Designing an antibody against malate dehydrogenase

The target is malate dehydrogenase from Sulfurimonas sp., possibly just one domain of it: MAKKKKSIEYSHEQVLFNIDTQEYKLIRFHPDTMSVDVKVINDATKKGVLNIGFAELPRAIKQKLKPQK

The starting antibody Fv, with its heavy and light chains each numbered sequentially, is: VH: EVQLVESGGGLVQPGGSLRLSCAASGFTFSDYKMHWVRQAPGKGLEWVGALSIFGRTYYNSNLKSRFTISRDTSKNTVYLQMNSLRAEDTAVYYCARDGNGPGRIAIEYWGQGTLVTVSS VL: DIQMTQSPSSLSASVGDRVTITCRASESVRKALSWYQQKPGKAPKLLIYNADNLQSGVPSRFSGSGSGTDFTLTISSLQPEDFATYYCKQHVGLVWTFGQGTKVEIK

A model of the two together, with the target as the first chain:
């Protein structure tokens, strides 16, 4: 049986969103664990990739990701 | 070198209030989701709630009316405010931190816990 | 809330035995599931994340499998230090839940 695709790359699609004063860029979606990798854009001191739950995303971003094709 | 130290547990009467503290060190505090998990004597683990890296809080549905999670980032400390305490709230309360690696969510580090006893 | 049910609630086994513990979710949690070990008087320890990934520093005799609603933790050859209580936990949404635990005791 072929392996399922475990993640969907978004780093080239410029999917951006704000939570409070912080701006984030979507890097990758992991539908089998319902999580996303994001990066803080508007704080140069934060250079790492963070993993957060899909359910924590803004509604508009969740809707963009919802039908995984 | 990640350390989580809970404090503030003790004996409290039913209907009382108590604030637990969790002092964190060895990591950049604001980059990690923090949890409270409790365990009644001889019982299993129960997730109490969490504070996300976004500063939002989420709770066990049965506790959200009485319990509040907050933080003080200047002190690297997470708090659990417990109100209207009941005998069934007697438990060891653990502070815990997620791992924040790409592609995974799991509770990776745990404190030693602090005992809260709710009794007349 | 998603209910997590573990089976069995307890078991007795001998050193060297293959031990299998199951966890069933009341609705799909996909692979958003982790396994924890807890010894008496100690805080829990993460064993398995994302249903089947071994945490760093955990012996390879531990493995996880499953997706959706049915999950298994397997200890291929039980060692004396493995007598403990094991918990599964789901994290598919905003509210997280643990299973009730499975106690593994020496026969």
């Amino acid at each position: 049986m072929a392996k399922k695709k475990k993640s969907i790359e978004y780093s080239h699609e410029q999917v951006l969103f704000n939570i409070d004063t912080q701006e984030y860029k979507l890097i990758r979606f992991h539908p089998d664990t319902m999580s996303v990798d994001v990066k803080v854009i508007n704080d140069a001191t934060k250079k790492g990739v963070l993993n957060i739950g899909f359910a924590e995303l803004p509604r508009a971003i969740k809707q963009k990701l919802k039908p995984q094709k | 070198e990640v350390q989580l130290v809970e404090s503030g547990g003790g004996l409290v009467q039913p209907g009382g209030s108590l604030r637990l503290s969790c002092a964190a060190s060895g990591f950049t505090f604001s980059d990690y989701k923090m949890h409270w998990v409790r365990q009644a004597p001889g019982k299993g683990l129960e997730w109490v709630g969490a504070l996300s890296i976004f500063g939002r809080t989420y709770y066990n549905s049965n506790l959200k009316s009485r319990f509040t999670i907050s933080r003080d980032t200047s002190k690297n400390t997470v708090y659990l405010q417990m109100n209207s305490l009941r005998a069934e709230d007697t438990a060891v309360y653990y502070c815990a931190r997620d791992g924040n690696g790409p592609g995974r969510i799991a509770i990776e580090y745990w404190g030693q816990g602090t005992l809260v006893t709710v009794s007349s | 809330d998603i209910q997590m049910t573990q089976s069995p609630s307890s078991l007795s086994a001998s050193v060297g035995d293959r031990v299998t513990i199951t966890c069933r979710a009341s609705e799909s949690v996909r692979k958003a599931l982790s396994w924890y070990q807890q010894k008496p008087g100690k805080a829990p320890k993460l064993l398995i994340y994302n249903a089947d990934n071994l945490q760093s520093g955990v012996p390879s005799r531990f493995s996880g499998s499953g997706s959706g609603t049915d999950f298994t933790l397997t200890i291929s050859s039980l060692q004396p230090e493995d007598f403990a209580t094991y918990y599964c936990k789901q994290h598919v949404g905003l509210v997280w839940t643990f299973g009730q635990g499975t106690k593994v005791e020496i026969k």

Every structure and outcome here is a model's prediction, and none comes from an experiment.

In the first trial, how is predicted binding affected by heavy Y58S and heavy I105E? Negatively, so the starting design remains the reference, the best design so far. Heavy I105 rests against target S35 and I52. Glutamate trades that packing for a hydrogen bond to the backbone of target G53 and sits near target E56, where the two negative charges probably repel. Heavy S58 loses the tyrosine's faint contact with target E56.

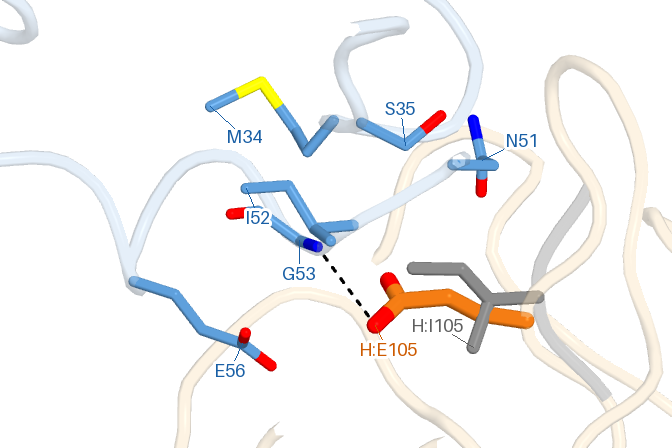
Heavy I105E is shown near target S35, I52, G53 and E56, with the old side chain gray, the new one orange and target residues blue. The close-ups each come from a single predicted structure, whose polar contacts are dashed; the description keeps to bonds found in a majority of the models.

Would a variant with heavy F54L and light N50V be preferred over the reference? No; neither is predicted to bind better, and the reference stays. Heavy L54 keeps the phenylalanine's contacts with target I19 and E56 but loses target Y24 and I52, while light 50 meets target T33 either way. Heavy K33 loses its salt bridge to target E56, and heavy R104 its backbone hydrogen bond to target N51. New hydrogen bonds from heavy S52, R56 and Y58 to target E56 may compensate.

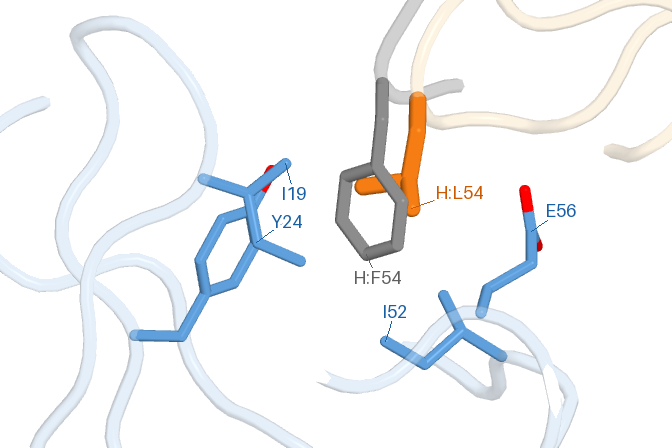
Heavy F54L is shown with target I19, Y24, I52 and E56.

Would heavy Y58R with heavy I105Y bind less well than the reference? Yes, far less well in the prediction. Heavy Y105 keeps the packing against target S35 and I52 and adds target G53. However, heavy 58 no longer brushes target E56, and the bond from heavy R104 to target N51 disappears. These modest changes do not fully explain the drop.

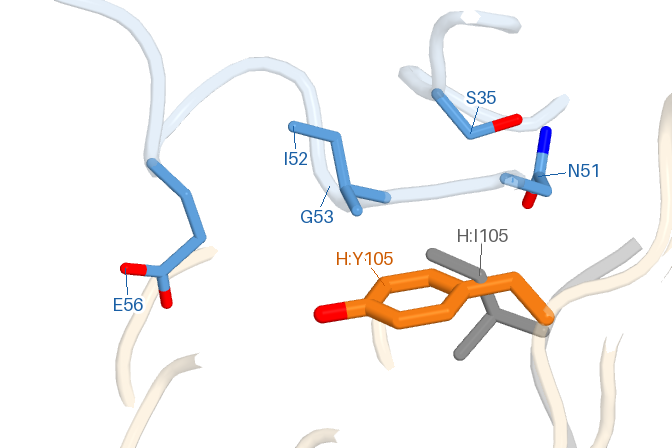
Heavy I105Y appears beside target S35, I52 and G53.

What do heavy P102G and light R30Y do to predicted binding? They improve it, and both enter the reference. Light R30 hydrogen-bonds to the backbone of target P31 and lies against target D32 and M34. The tyrosine keeps the methionine contact, a favorable pairing for an aromatic ring, and hydrogen-bonds to target K66.

Heavy G102 gives up the proline's glancing contacts with target D37 and N51. Nearby, heavy G103 and R104 lose their backbone bonds to the target, and heavy I105 exchanges target S35 for N51. Glycine may let the loop settle differently, though the trial cannot say which substitution helps.

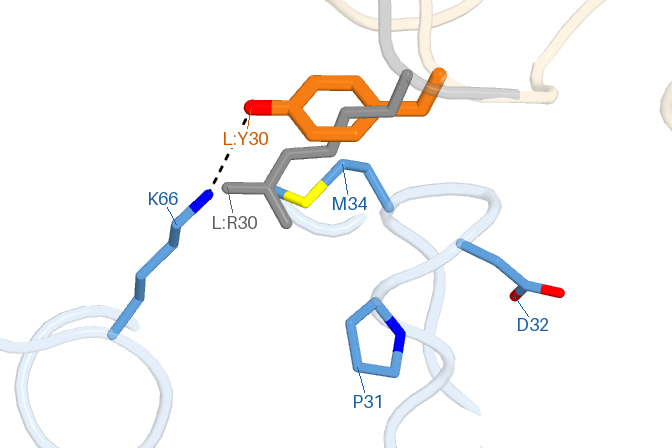
Light R30Y is shown among target P31, D32, M34 and K66.

Would heavy N100Y with light K31I be favored over this new reference? No, the reference is predicted to bind far better. Heavy N100 shares a backbone-to-backbone hydrogen bond with target N51, whereas the tyrosine leans on target L50 instead, and heavy I105 loses target I52. Light I31 keeps the lysine's backbone bond and packing with target D32 and adds target T33. The heavy-loop losses may outweigh the packing gained.

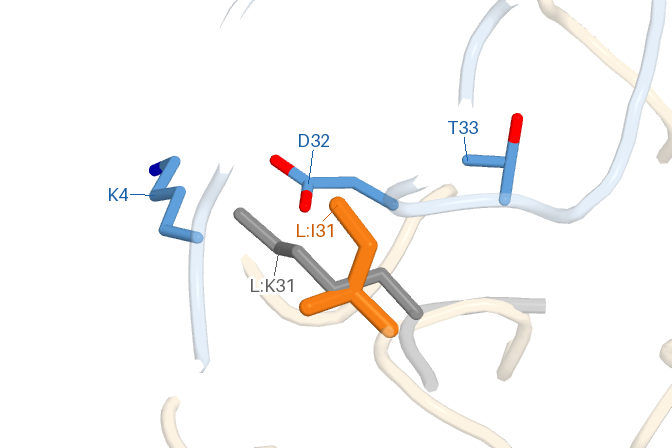
Light K31I appears with target K4, D32 and T33.

Would heavy S30E with heavy D31L bind less well than the reference? No, it is predicted to bind better, and both substitutions are carried forward. Heavy S30 hydrogen-bonds to target K46, while heavy D31 forms a salt bridge with it and touches target L50. Both new side chains pack against that lysine, and heavy L31 retains target L50. Exposed salt bridges often contribute little, so covering the lysine's hydrocarbon stem and the nearby leucine may be worth more.

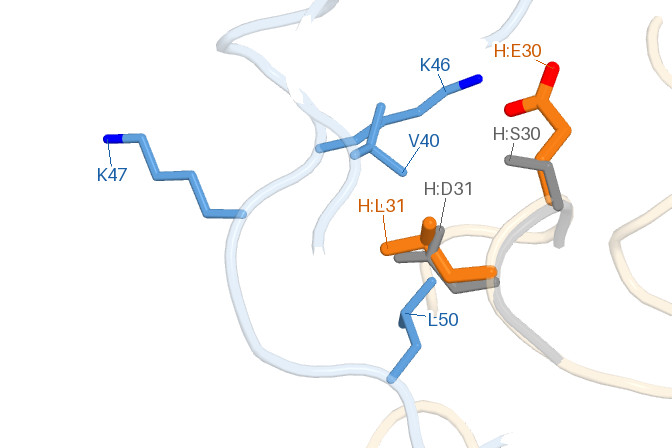
Heavy S30E and D31L are shown near target K46 and L50.

How does predicted binding respond to heavy K33R and light N50L? It falls sharply. Heavy K33 forms a salt bridge with target E56, but arginine bonds to the backbone of target N51 instead, and heavy N100 loses its own bond to that residue. Light L50 touches target T33 just as the asparagine does. The contacts suggest that the longer arginine is the problem, even though it preserves the charge.

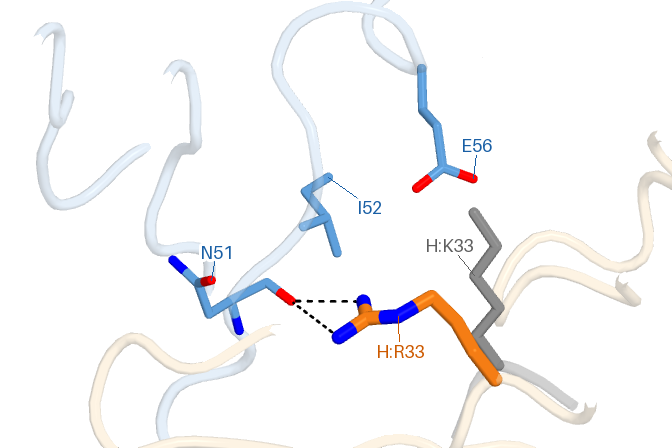
Heavy K33R is drawn with target N51, I52 and E56.

Would heavy A106F with light G93N be preferred for engaging the target? No, the reference has much better predicted binding. Heavy 106 has no lasting target contact in either form, and light 93 only grazes target A55 in both. Yet the heavy K33 salt bridge and the heavy N100 backbone bond both vanish, suggesting that added bulk disturbs the loops indirectly.

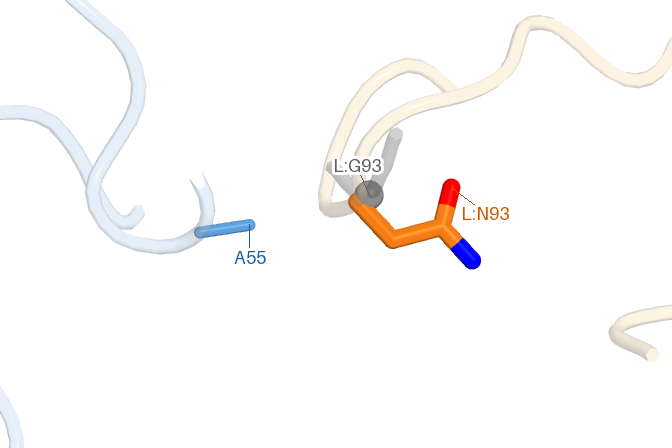
Light G93N appears next to target A55.

Would light Y30F with light K31P weaken binding? Yes, greatly, according to the prediction. In the reference, light Y30 lies against target M34, and light K31 packs and shares a backbone bond with target D32. The variant cannot be placed reliably, so its contacts are unknown. Proline restricts the backbone and lacks an amide hydrogen, which could upset this loop, but the lost tyrosine hydroxyl may also matter.

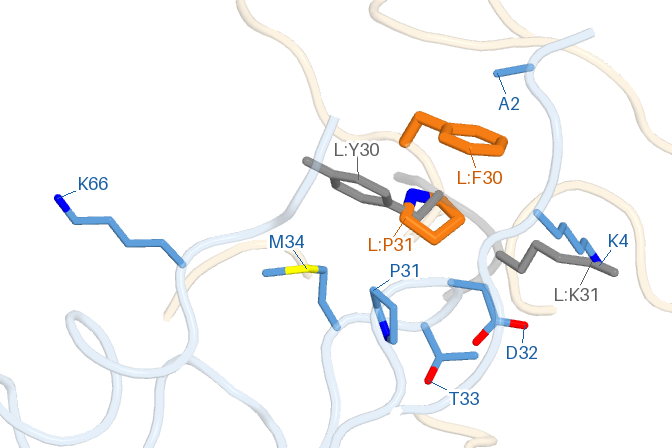
Light Y30F and K31P are shown with target D32, T33, M34 and K66.

How is modelled binding affected by heavy F54R and light V92Y? Very negatively. Heavy F54 nestles among target I19, Y24, I52 and E56, and light V92 meets target M34. Again the variant has no trustworthy arrangement on the target. A charge in a largely hydrophobic patch and crowding by the larger tyrosine are both plausible causes.

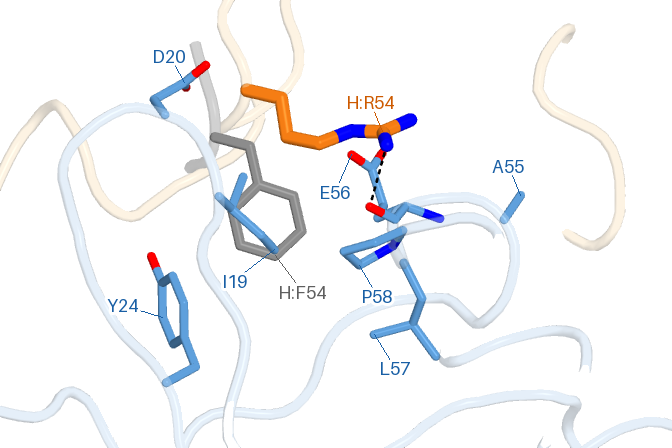
Heavy F54R is drawn with target I19, D20, Y24 and E56.

Would heavy E30W with heavy I105S be chosen over the reference? No, the reference is expected to bind far better. Heavy E30 packs against target K46, which tryptophan hardly reaches. Heavy I105 covers target N51 and I52, while serine only skims the asparagine. Thinner packing at both sites probably explains the loss.

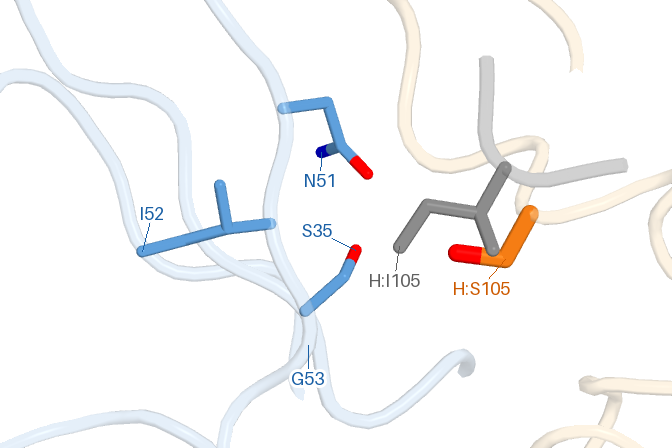
Heavy I105S appears beside target N51 and I52.

Would heavy G103T with light K31Y bind less well than the reference? Yes, predicted binding is weaker. Light Y31 preserves the contacts with target D32 and replaces a like-charge encounter with target K4 by packing, which looks helpful. Heavy T103 meets target H30 in place of the glycine's slight contacts with target V49 and N51. The contacts do not explain the result, though the loop may need glycine's flexibility.

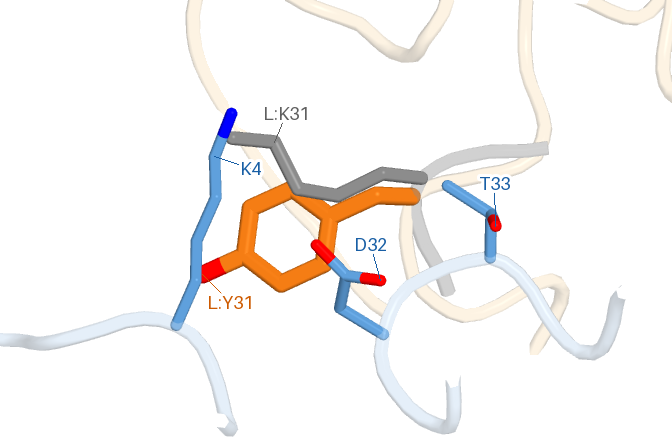
Light K31Y is shown with target K4, D32 and T33.

What happens to predicted binding with heavy F54W and heavy N100T? It declines. Tryptophan keeps the phenylalanine's partners and adds a hydrogen bond to target Y24, but neighboring heavy I53 loses target I52. Heavy T100 drops the backbone bond to target N51 and makes no stable contact. Either loss could outweigh the new bond.

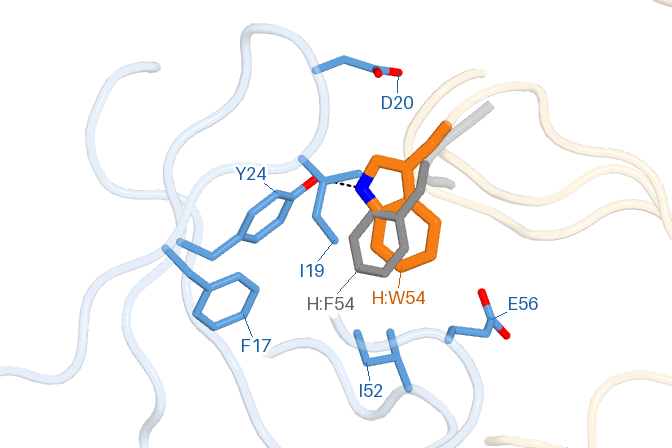
Heavy F54W is drawn among target I19, Y24, I52 and E56.

Would heavy G101S with light Y30R be preferred over the reference? No, the reference is predicted to bind better. The restored arginine regains target P31 and D32 alongside M34, but light K31 stops packing against target D32. Heavy S101 loses the glycine's marginal contacts with target V49 and L50. This fits a preference for tyrosine at light 30, although the serine could also be responsible.

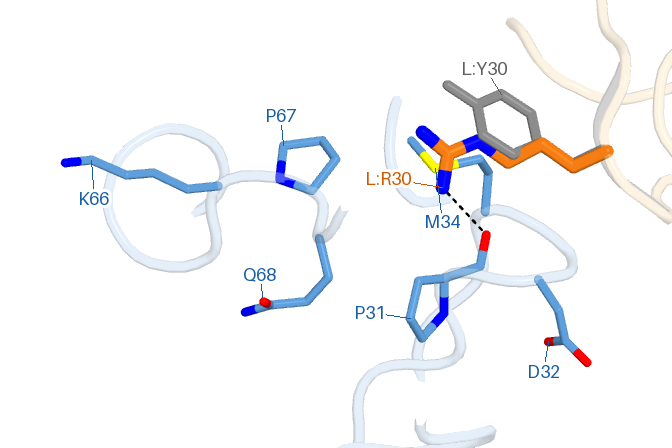
Light Y30R appears with target P31, D32, M34 and K66.

Would heavy R104H with heavy I105Y bind less well than the reference? Yes, by a wide predicted margin. Heavy 104 scarcely meets target N51 in either form. Heavy Y105 keeps target I52, gives up target N51, and hydrogen-bonds to target E56 and the backbone of target G53. These contacts leave the size of the loss unexplained, but both trials with this tyrosine fare poorly, suggesting that the ring fits badly.

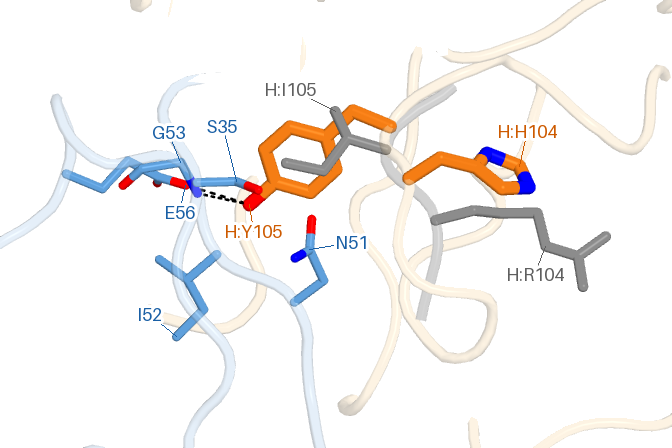
Heavy R104H and I105Y are shown near target N51, I52, G53 and E56.

The best design overall carries heavy S30E, D31L and P102G together with light R30Y. It has a confidently modelled interface and is predicted to bind far better than the start.

Its sequence is: VH: EVQLVESGGGLVQPGGSLRLSCAASGFTFELYKMHWVRQAPGKGLEWVGALSIFGRTYYNSNLKSRFTISRDTSKNTVYLQMNSLRAEDTAVYYCARDGNGGGRIAIEYWGQGTLVTVSS VL: DIQMTQSPSSLSASVGDRVTITCRASESVYKALSWYQQKPGKAPKLLIYNADNLQSGVPSRFSGSGSGTDFTLTISSLQPEDFATYYCKQHVGLVWTFGQGTKVEIK

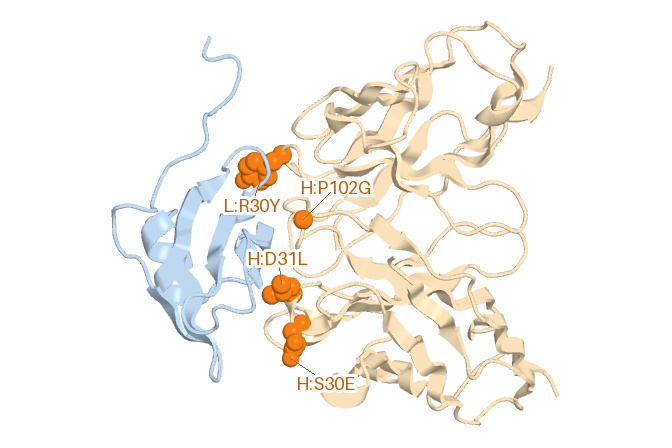
The whole final complex is shown with the target pale blue, the binder pale orange and side chains that differ from the start as orange spheres.

The predictions favor a binder that covers this target's hydrophobic patches with side chains of fitting size. At heavy 54, that means phenylalanine against target I19, Y24 and I52, with leucine apparently tolerated. At heavy 105, it means isoleucine against target N51 and I52. They also favor heavy E30 and L31 around target K46 and L50, and light Y30 beside light V92 on target M34. The polar contacts to preserve are the backbone bonds from heavy N100 to target N51 and light K31 to target D32, along with a partner for target E56, supplied here by heavy K33.

Because the substitutions come in pairs, advice on any single position is an inference. Still, the predictions argue against arginine at heavy 33 or 54, against glutamate, serine or tyrosine at heavy 105, and against proline at light 31. They also favor keeping the glycines at heavy 101 to 103 and small residues at heavy 106 and light 93, even though these make little direct contact with the target.